Biochemist: The target is an ATP-binding protein, or possibly one domain of it: MNTNTLDKLRKLKFFGMYHAFKSCLETGQTAEYTTDELLAHLVEAEWDDRQNRRIERTIMYAKFRYKASVENIHYHADRSIDRNQVMRLADCHFIDRNENLLITGSTGIGKSYIASAIGHQACILGYRVFYASTPKLFAKLKMAKADGSYMKDVAKLERQQLLILDDFGIQPFDAQSRAALMEIIEDRHGKTSLIITSQLPVSKWYEVIGEKTIADAILDRIVHDAHRMELKGESMRKRRPAEPEKSYLQNTL

The starting nanobody, numbered sequentially along its chain, is: DVQLVESGGGLVQAGGSLRLSCAASGFLLMNYNMYWGRQAPGKGREWVSGIRHGSGNTAYAKSVKGRFTISRDNAKNTLYLQMNNLKPEDTALYYCARTDPRKYRPAYWGQGTQVTVSS

Predicted complex (target, then binder):
């Protein structure tokens, strides 16, 4: 009976139940449960397995460029990173409050890694997350206007509880990109959260956005009640082996 | 480097209370199913209590239900076991464990903290 039940659980793809029941049989733990308790245990195991698979899909759909996690942040390599701030942000209450996070500092200091680590943690906690390289995103939105998919792409960004704009300000915004940026920021203001990484201090973002009135409106929304993280020190690339970006590619394929 | 460090054990009289702590490093405790287990001298390992990362649901072995409470503090990345109305049969080495979420099995164990209950 138990061997046939295990075989059918596996064939029906109830892998959480399969592993939990197999473990109970191997340890004799089934004798410590009532029938109802054993059923609840098996259902909880299947529920957890399915939630873990949903989390994996959420991570895949977020399109992270970097494989990152909060527990792998190297604080000794960058003395400006506040571990207490990172741990508070890792509970993702800033997302519940629709607050933004601005991460600034020189190239290669770990901004993208920290943004991706917090984004990854948000996925684990069940938030809808999308990561984008800022120049690549706005180039894609230009093409989306040409091929008629612009409204779909913008609606996708609106649905994300956390949007990560990496490498903000590496290229100046042209008129189309500025208009798209204003639309994205306006649609999200007070409703969702942003993480923005930039090698430029926030004081220089006016110059890369352009059009003073539009830049003022965009920045007022971005910096309002924003958490700030200024990273200082030497490049983390000089101190660490190259990170395996392949892991994110594998997860997205 | 995943590490689990238990503390708070000691000698206590029957009917007494202890609170065990398990400090986790190298991972976020909130993301994993966590257990307390124990091993009495000359016996195999016994599952005591667990807490699930998703639902937060707790579960207890029959022998400790109603007397022990598992909890966690995510800000301190620490797991707790509050043990009340302790009995001599609770004497054991207590350890915390992290599961492998895909294989539904413990993957990492602490060294443990000794609890001794005198009559």
């Amino acid at each position: 009976m138990n061997t046939n039940t295990l075989d059918k659980l596996r064939k029906l793809k109830f892998f959480g139940m399969y592993h939990a029941f197999k473990s109970c049989l191997e340890t004799g733990q089934t004798a410590e449960y009532t029938t109802d308790e054993l059923l609840a245990h098996l259902v909880e195991a299947e529920w957890d397995d399915r939630q873990n698979r949903r989390i994996e899909r959420t991570i895949m759909y977020a399109k992270f460029r970097y494989k990152a996690s909060v527990e792998n942040i190297h604080y000794h390599a960058d003395r400006s990173i506040d571990r207490n701030q990172v741990m508070r942000l890792a509970d993702c209450h800033f997302i519940d409050r629709n607050e933004n996070l601005l991460i600034t500092g020189s190239t290669g200091i770990g901004k993208s890694y920290i943004a991706s680590a917090i984004g990854h943690q948000a996925c684990i906690l069940g938030y809808r997350v999308f990561y984008a390289s800022t120049p690549k995103l706005f180039a894609k939105l230009k093409m989306a206007k040409a091929d008629g998919s612009y409204m779909k792409d913008v609606a996708k960004l609106e649905r994300q509880q956390l949007l990560i704009l990496d490498d903000f300000g590496i290229q100046p915004f042209d008129a189309q990109s500025r208009a798209a940026l204003m639309e994205i920021i306006e649609d999200r203001h007070g409703k969702t959260s942003l993480i923005i990484t930039s090698q430029l201090p926030v004081s220089k973002w006016y110059e890369v956005i352009g059009e003073k009135t539009i830049a003022d409106a965009i920045l007022d929304r971005i910096v309002h009640d924003a958490h700030r993280m200024e990273l200082k020190g030497e490049s983390m690339r000089k101190r660490r082996p190259a990170e395996p970006e392949k892991s994110y590619l594998q997860n997205t394929l | 480097d995943v590490q689990l460090v238990e503390s708070g054990g000691g000698l206590v009289q029957a009917g007494g209370s202890l609170r065990l702590s398990c400090a986790a490093s190298g991972f976020l405790l909130m993301n994993y199913n966590m257990y307390w287990g124990r091993q009495a001298p000359g016996k195999g390992r016994e599952w005591v209590s667990g807490i699930r990362h998703g639902s937060g649901n707790t579960a207890y072995a029959k022998s400790v239900k109603g007397r022990f409470t598992i909890s966690r503090d995510n800000a301190k990345n620490t797991l707790y076991l509050q043990m009340n109305n302790l009995k001599p049969e609770d004497t054991a080495l207590y350890y915390c464990a992290r599961t492998d979420p895909r294989k539904y099995r413990p993957a990492y164990w602490g060294q443990g903290t000794q609890v001794t209950v005198s009559s």

Structural biologist: All the structures and binding effects we discuss are predicted by computation, not measured in a laboratory.

Biochemist: What's the binding verdict on the nanobody mutations L28F/G54F?

Structural biologist: Indifferent: no real predicted change, so the parent sequence stays. In CDR1, Phe28 keeps leucine's packing against target Val70 and Met87 and adds Ala90 and Gln121. In CDR2, Phe54 reaches target Asp48, Gln51, Asn52 and Ile55, where glycine has no stable contact. The pose shifts and trades one hydrogen bond for another, and the extra packing brings no evident benefit.

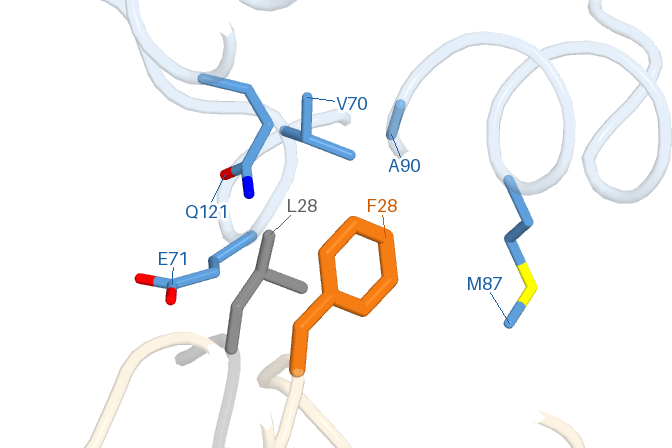
L28F near target Val70, Met87, Ala90 and Gln121, with the old side chain gray, the new one orange and target residues blue. The close-ups each come from a single predicted structure, whose polar contacts are dashed; some don't hold up in repeat predictions, and the text doesn't count them.

Biochemist: How would you categorise F27N/M30F?

Structural biologist: Affinity-reducing in the prediction, so it is dropped. CDR1's Phe27 only grazes target Glu71, and its Met30 grazes target Gln121 and Leu125. The variant cannot be placed reliably, and those light contacts don't explain the loss.

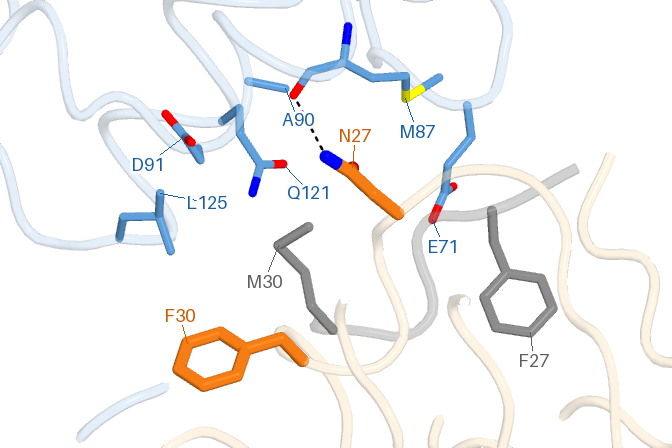
F27N/M30F with target Glu71, Gln121 and Leu125.

Biochemist: Which direction does binding move with G26R/R105G?

Structural biologist: Nowhere; predicted binding stays flat, and the parent sequence stands. CDR1 position 26 skims target Glu71 either way. In CDR3, losing Arg105 removes a salt bridge to target Glu26 but also a like charge beside target Lys22, effects that may offset each other. The shifted binder loses other polar links while gaining contacts with target Ser247 and Gln250.

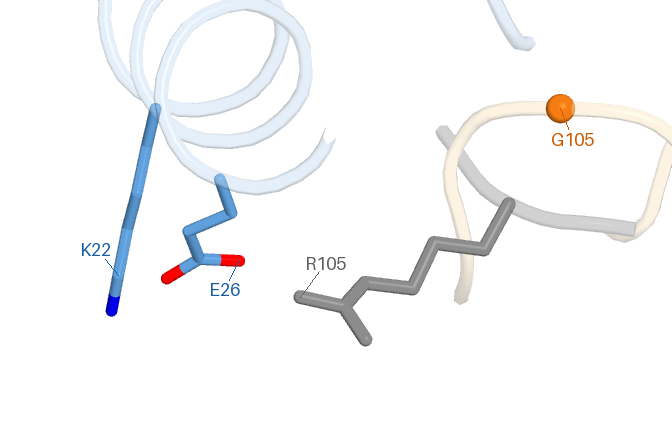
R105G with target Lys22 and Glu26.

Biochemist: What's the verdict on M30H/H53L?

Structural biologist: Unfavorable: much weaker predicted binding, so neither is kept. Leucine cannot reproduce the hydrogen bond from binder His53 to target Asn52, and position 30 becomes more polar near target Leu125. Either could matter, but there is no dependable pose to inspect.

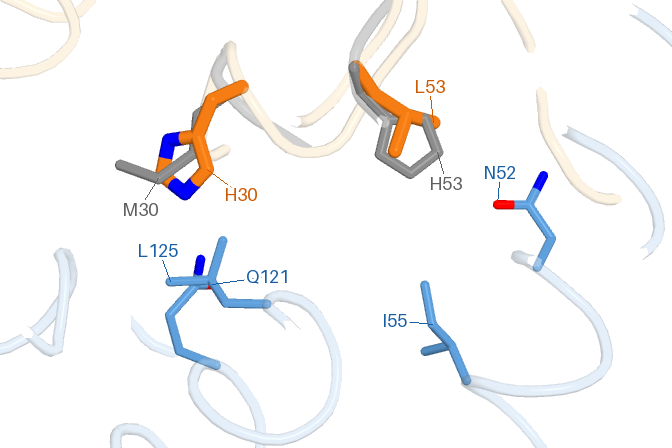
M30H/H53L laid onto the parent's pose, with target Asn52, Ile55, Gln121 and Leu125.

Biochemist: Which category fits N57T/P101Y?

Structural biologist: Affinity-neutral as modelled, leaving the parent sequence in place. CDR2's Thr57 loses asparagine's hydrogen bond to target Glu44, while CDR3's Tyr101 rests against target Asn52, which proline hardly reaches. Gains and losses elsewhere in the shifted pose appear to balance.

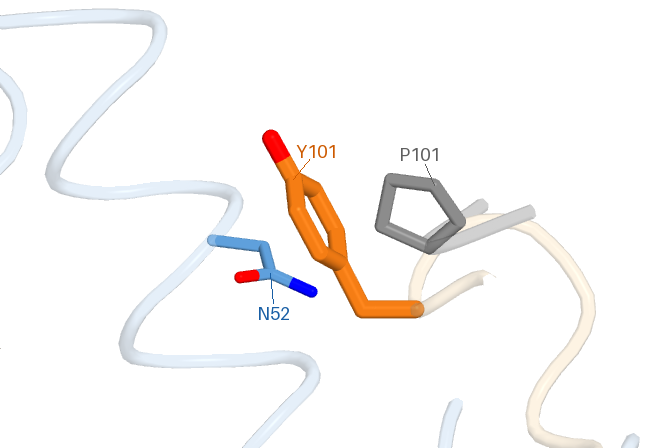
P101Y with target Asn52.

Biochemist: Which way does binding go with H53R/G54F?

Structural biologist: Upward, by a large predicted margin, and this variant becomes the parent sequence. Binder Arg53 hydrogen-bonds to target Asn52, as histidine does, and also to the target's Asp48 backbone. Binder Phe54 adds packing that glycine lacks, against target Gln51, Ile55, Ile124 and Leu125. Covering that largely hydrophobic patch plausibly outweighs the polar links lost as the pose shifts. G54F brings no gain alongside L28F, though, so the credit belongs to the pair.

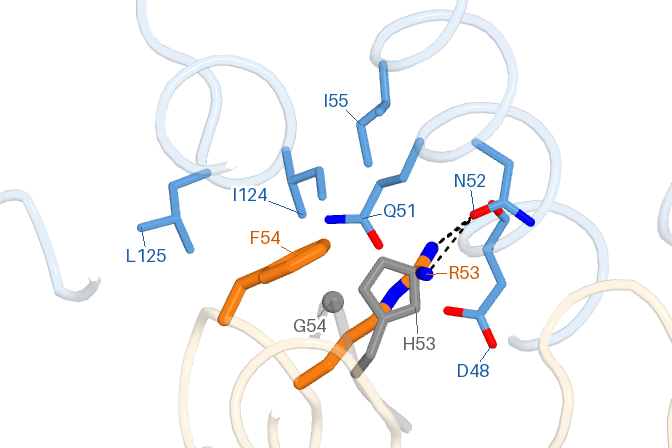
H53R/G54F with target Asp48, Gln51, Asn52, Ile55, Ile124 and Leu125.

Biochemist: What's the binding verdict on F54W/Y104W?

Structural biologist: Unfavorable: weaker computed binding, so the parent sequence stays. Binder Trp54 keeps phenylalanine's partners and adds a hydrogen bond to the target's Ile124 backbone. In CDR3, Trp104 retains target Gly16 and His19 but exchanges Ala20 and Ala45 for Asp49. The larger rings may fit less well, though their effects can't be separated.

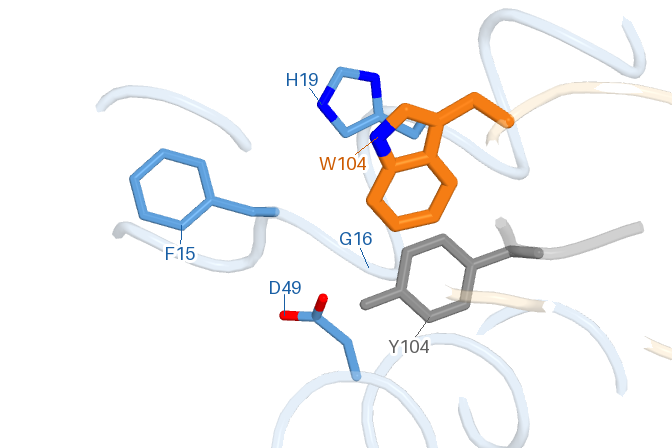
Y104W with target Gly16, His19 and Asp49, the old binder laid onto the new pose.

Biochemist: How do you categorise N31L/R102H?

Structural biologist: Strongly affinity-reducing in the model, and discarded. In the parent, CDR1's Asn31 hydrogen-bonds to target Gln121 and lies against Ile124, while CDR3's Arg102 pairs with target Glu56. No trustworthy pose emerges, but leucine lacks the amide and histidine is mostly uncharged, so both polar links are probably lost.

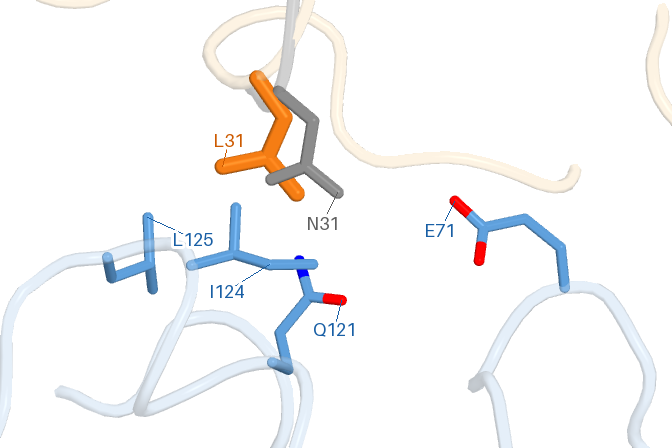
N31L with target Glu71, Gln121, Ile124 and Leu125.

Biochemist: Where does binding move with M30G/R52L?

Structural biologist: Steeply downward in the prediction, so neither carries forward. Binder Met30 now nestles against target Ala90, Asp91 and Leu125, and CDR2's Arg52 forms salt bridges with target Glu44 and Asp48. The variant's placement is uncertain, but it presumably sacrifices both the packing and the charge pairing.

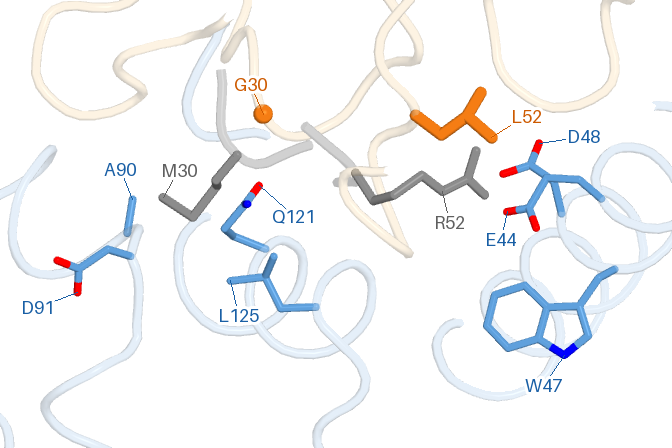
M30G/R52L with target Glu44, Asp48, Ala90, Asp91 and Leu125.

Biochemist: And the verdict on M30I/P101Y?

Structural biologist: Unfavorable: weaker expected binding, so the parent sequence stands. Of methionine's partners, binder Ile30 keeps only target Leu125, perhaps because the branched side chain has less reach. Binder Tyr101 again leans on target Asn52, and CDR1 gains contacts with target Glu71, apparently without compensating.

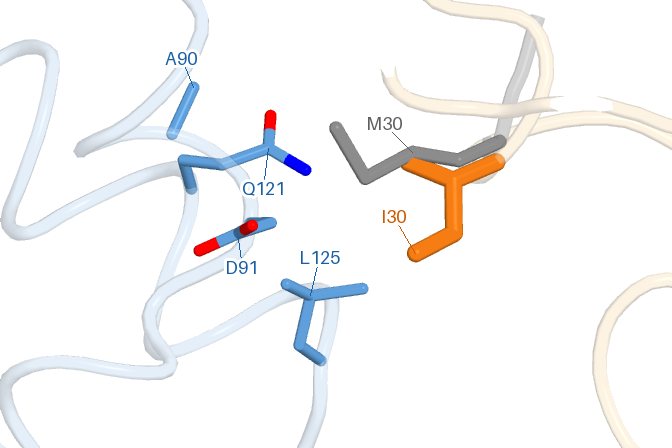
M30I with target Ala90, Asp91, Gln121 and Leu125.

Biochemist: What category does G26Y/R53L fall into?

Structural biologist: Affinity-reducing, by prediction, and not kept. Binder Tyr26 merely brushes target Gln250, where glycine brushes Glu71. Binder Leu53 loses arginine's hydrogen bonds to target Asp48 and Asn52, and neighboring Phe54 slips off target Ile124 and Leu125. That suggests the arginine helps position the ring.

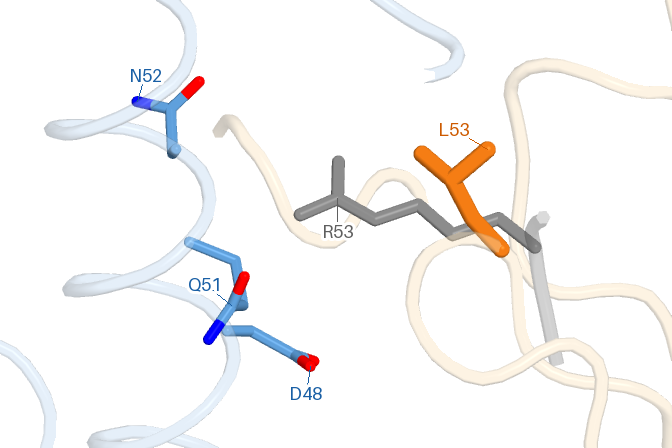
R53L with target Asp48, Gln51 and Asn52.

Biochemist: Which direction does binding move with S55T/R105Q?

Structural biologist: Upward in the prediction, making this the parent sequence. CDR2 position 55 has no lasting contact before or after. Binder Arg105 has none in the preceding parent, whereas the shorter, neutral Gln105 sits against target Ser23. Binder Tyr104 also gains packing with target Asp48 and Asp49 and a hydrogen bond to the latter. CDR3 may be better seated, though neither mutation is isolated.

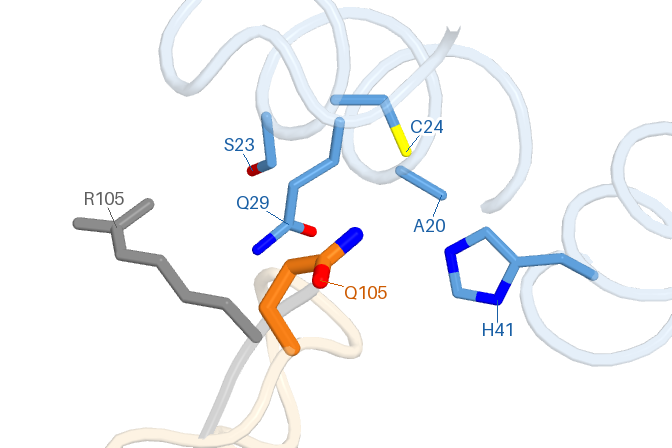
R105Q with target Ala20, Ser23, Cys24, Gln29 and His41.

Biochemist: What's the binding verdict on R52N/R53S?

Structural biologist: Unfavorable: far weaker modelled binding, so both arginines stay. Binder Arg52 pairs with target Glu44 and Asp48, and binder Arg53 hydrogen-bonds to target Asp48, Gln51 and Asn52. Short, neutral replacements probably cannot sustain that network, although the variant gives no reliable pose.

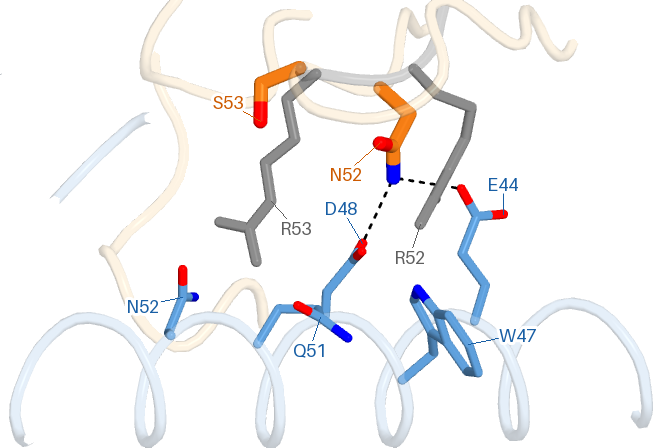
R52N/R53S with target Glu44, Asp48, Gln51 and Asn52.

Biochemist: How would you categorise K103Y/Q105N?

Structural biologist: Affinity-reducing as computed, so it is set aside. CDR3's Lys103 lightly touches target His19, Ala20 and Ser23, while tyrosine finds no steady partner. Binder Asn105, one carbon shorter than glutamine, loses target Ser23. Binder Tyr104 also lets go of target Asp48 and Asp49, which may outweigh the salt bridges gained elsewhere.

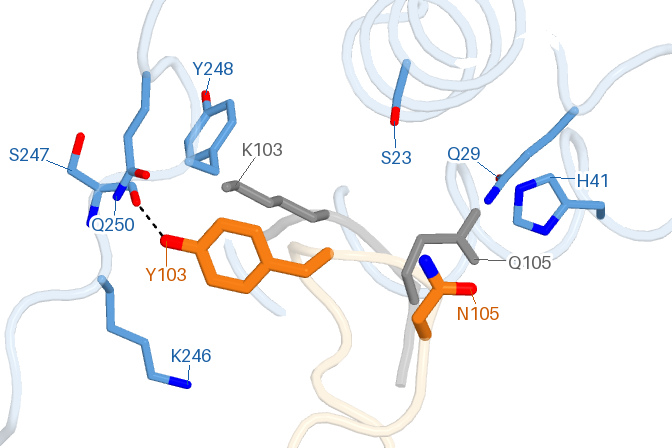
K103Y/Q105N with target Ser23, Gln29, His41 and Ser247.

Biochemist: Which way does binding move with N31T/Q105Y?

Structural biologist: Sharply downward in the model; the parent sequence stays. Binder Thr31 still meets target Ile124 but loses the hydrogen bond to Gln121. The binder's bulky Tyr105 loses target Ser23, and its Tyr104 no longer hydrogen-bonds to target Asp49. Both original amides may suit their sites better.

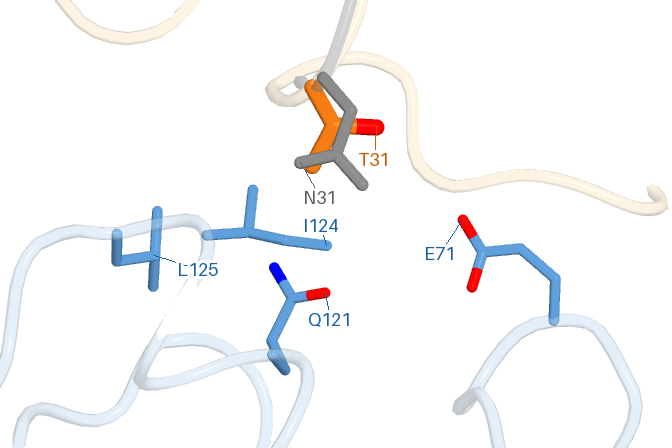
N31T with target Glu71, Gln121, Ile124 and Leu125.

Biochemist: What's the verdict on F54G/P101Y?

Structural biologist: Unfavorable: much weaker predicted binding, so it is dropped. Binder Gly54 gives up all the ring's packing, and binder Arg53 loses hydrogen bonds to target Asp48 and Gln51. Binder position 101 keeps its backbone hydrogen bond to target Asn52. Since P101Y also appears in a neutral variant, the missing phenylalanine is the likelier cause, though that is an inference.

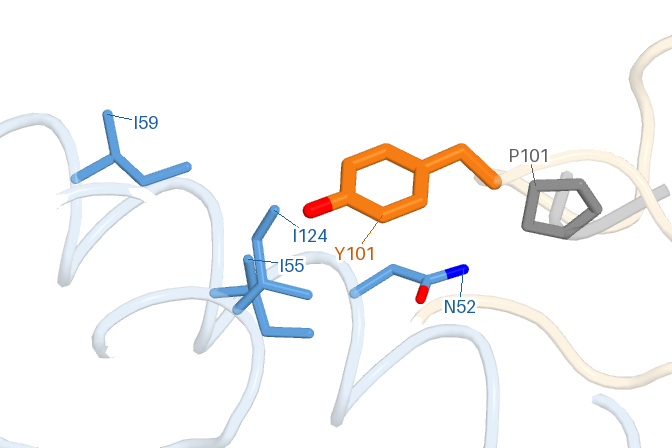
P101Y with target Asn52, Ile55, Ile59 and Ile124.

Biochemist: Which category fits R52N/R102T?

Structural biologist: Strongly affinity-reducing in the prediction, and not adopted. Binder Asn52 offers a hydrogen bond to target Glu44 in place of salt bridges to Glu44 and Asp48, and the binder's Arg53 and Phe54 each lose some partners. Position 102 only grazes target His19 either way, so the lost charge at 52 is the more plausible explanation.

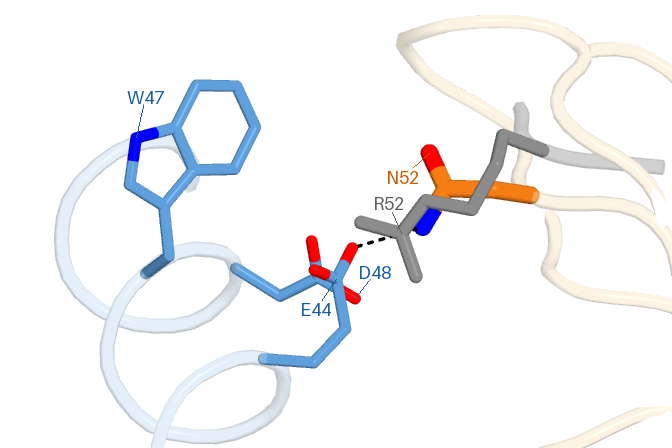
R52N with target Glu44, Trp47 and Asp48.

Biochemist: Which design is best overall?

Structural biologist: The one carrying H53R/G54F/S55T/R105Q. It is predicted to bind far better than the start, with moderate confidence in its interface: DVQLVESGGGLVQAGGSLRLSCAASGFLLMNYNMYWGRQAPGKGREWVSGIRRFTGNTAYAKSVKGRFTISRDNAKNTLYLQMNNLKPEDTALYYCARTDPRKYQPAYWGQGTQVTVSS

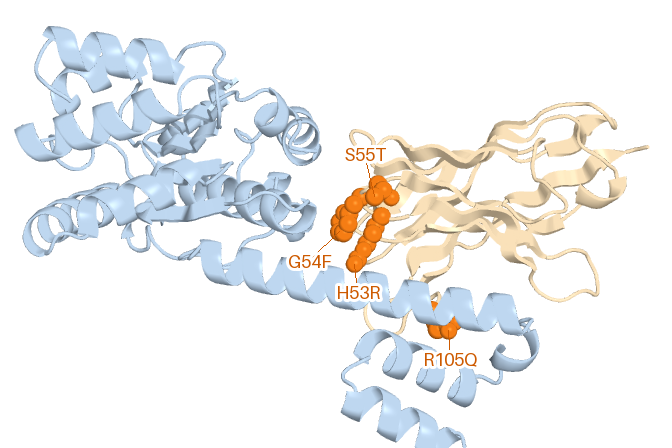
The final complex, with the target pale blue, the binder pale orange and side chains that differ from the start as orange spheres.

Biochemist: So what does this target want from a binder?

Structural biologist: The predictions favor a CDR2 that combines charge, hydrogen bonding and an aromatic ring. That means Arg52 against target Glu44 and Asp48, Arg53 reaching target Asp48, Gln51 and Asn52, and Phe54 covering target Ile55, Ile124 and Leu125.

In CDR1, they favor a hydrophobic residue at 28 against target Val70 and Met87, a flexible Met30 across target Ala90, Asp91 and Leu125, and Asn31 bonding to target Gln121. In CDR3, they favor Tyr104 against target Ala20, Ala45 and Asp49, with Gln105 beside target Ser23.

They argue against removing the charge at binder position 52, shortening 30 or 53, stripping the ring from 54, or replacing the amides at 31 and 105. Extra aromatic bulk is no dependable gain. Because the mutations come in pairs, each single-position preference remains an inference.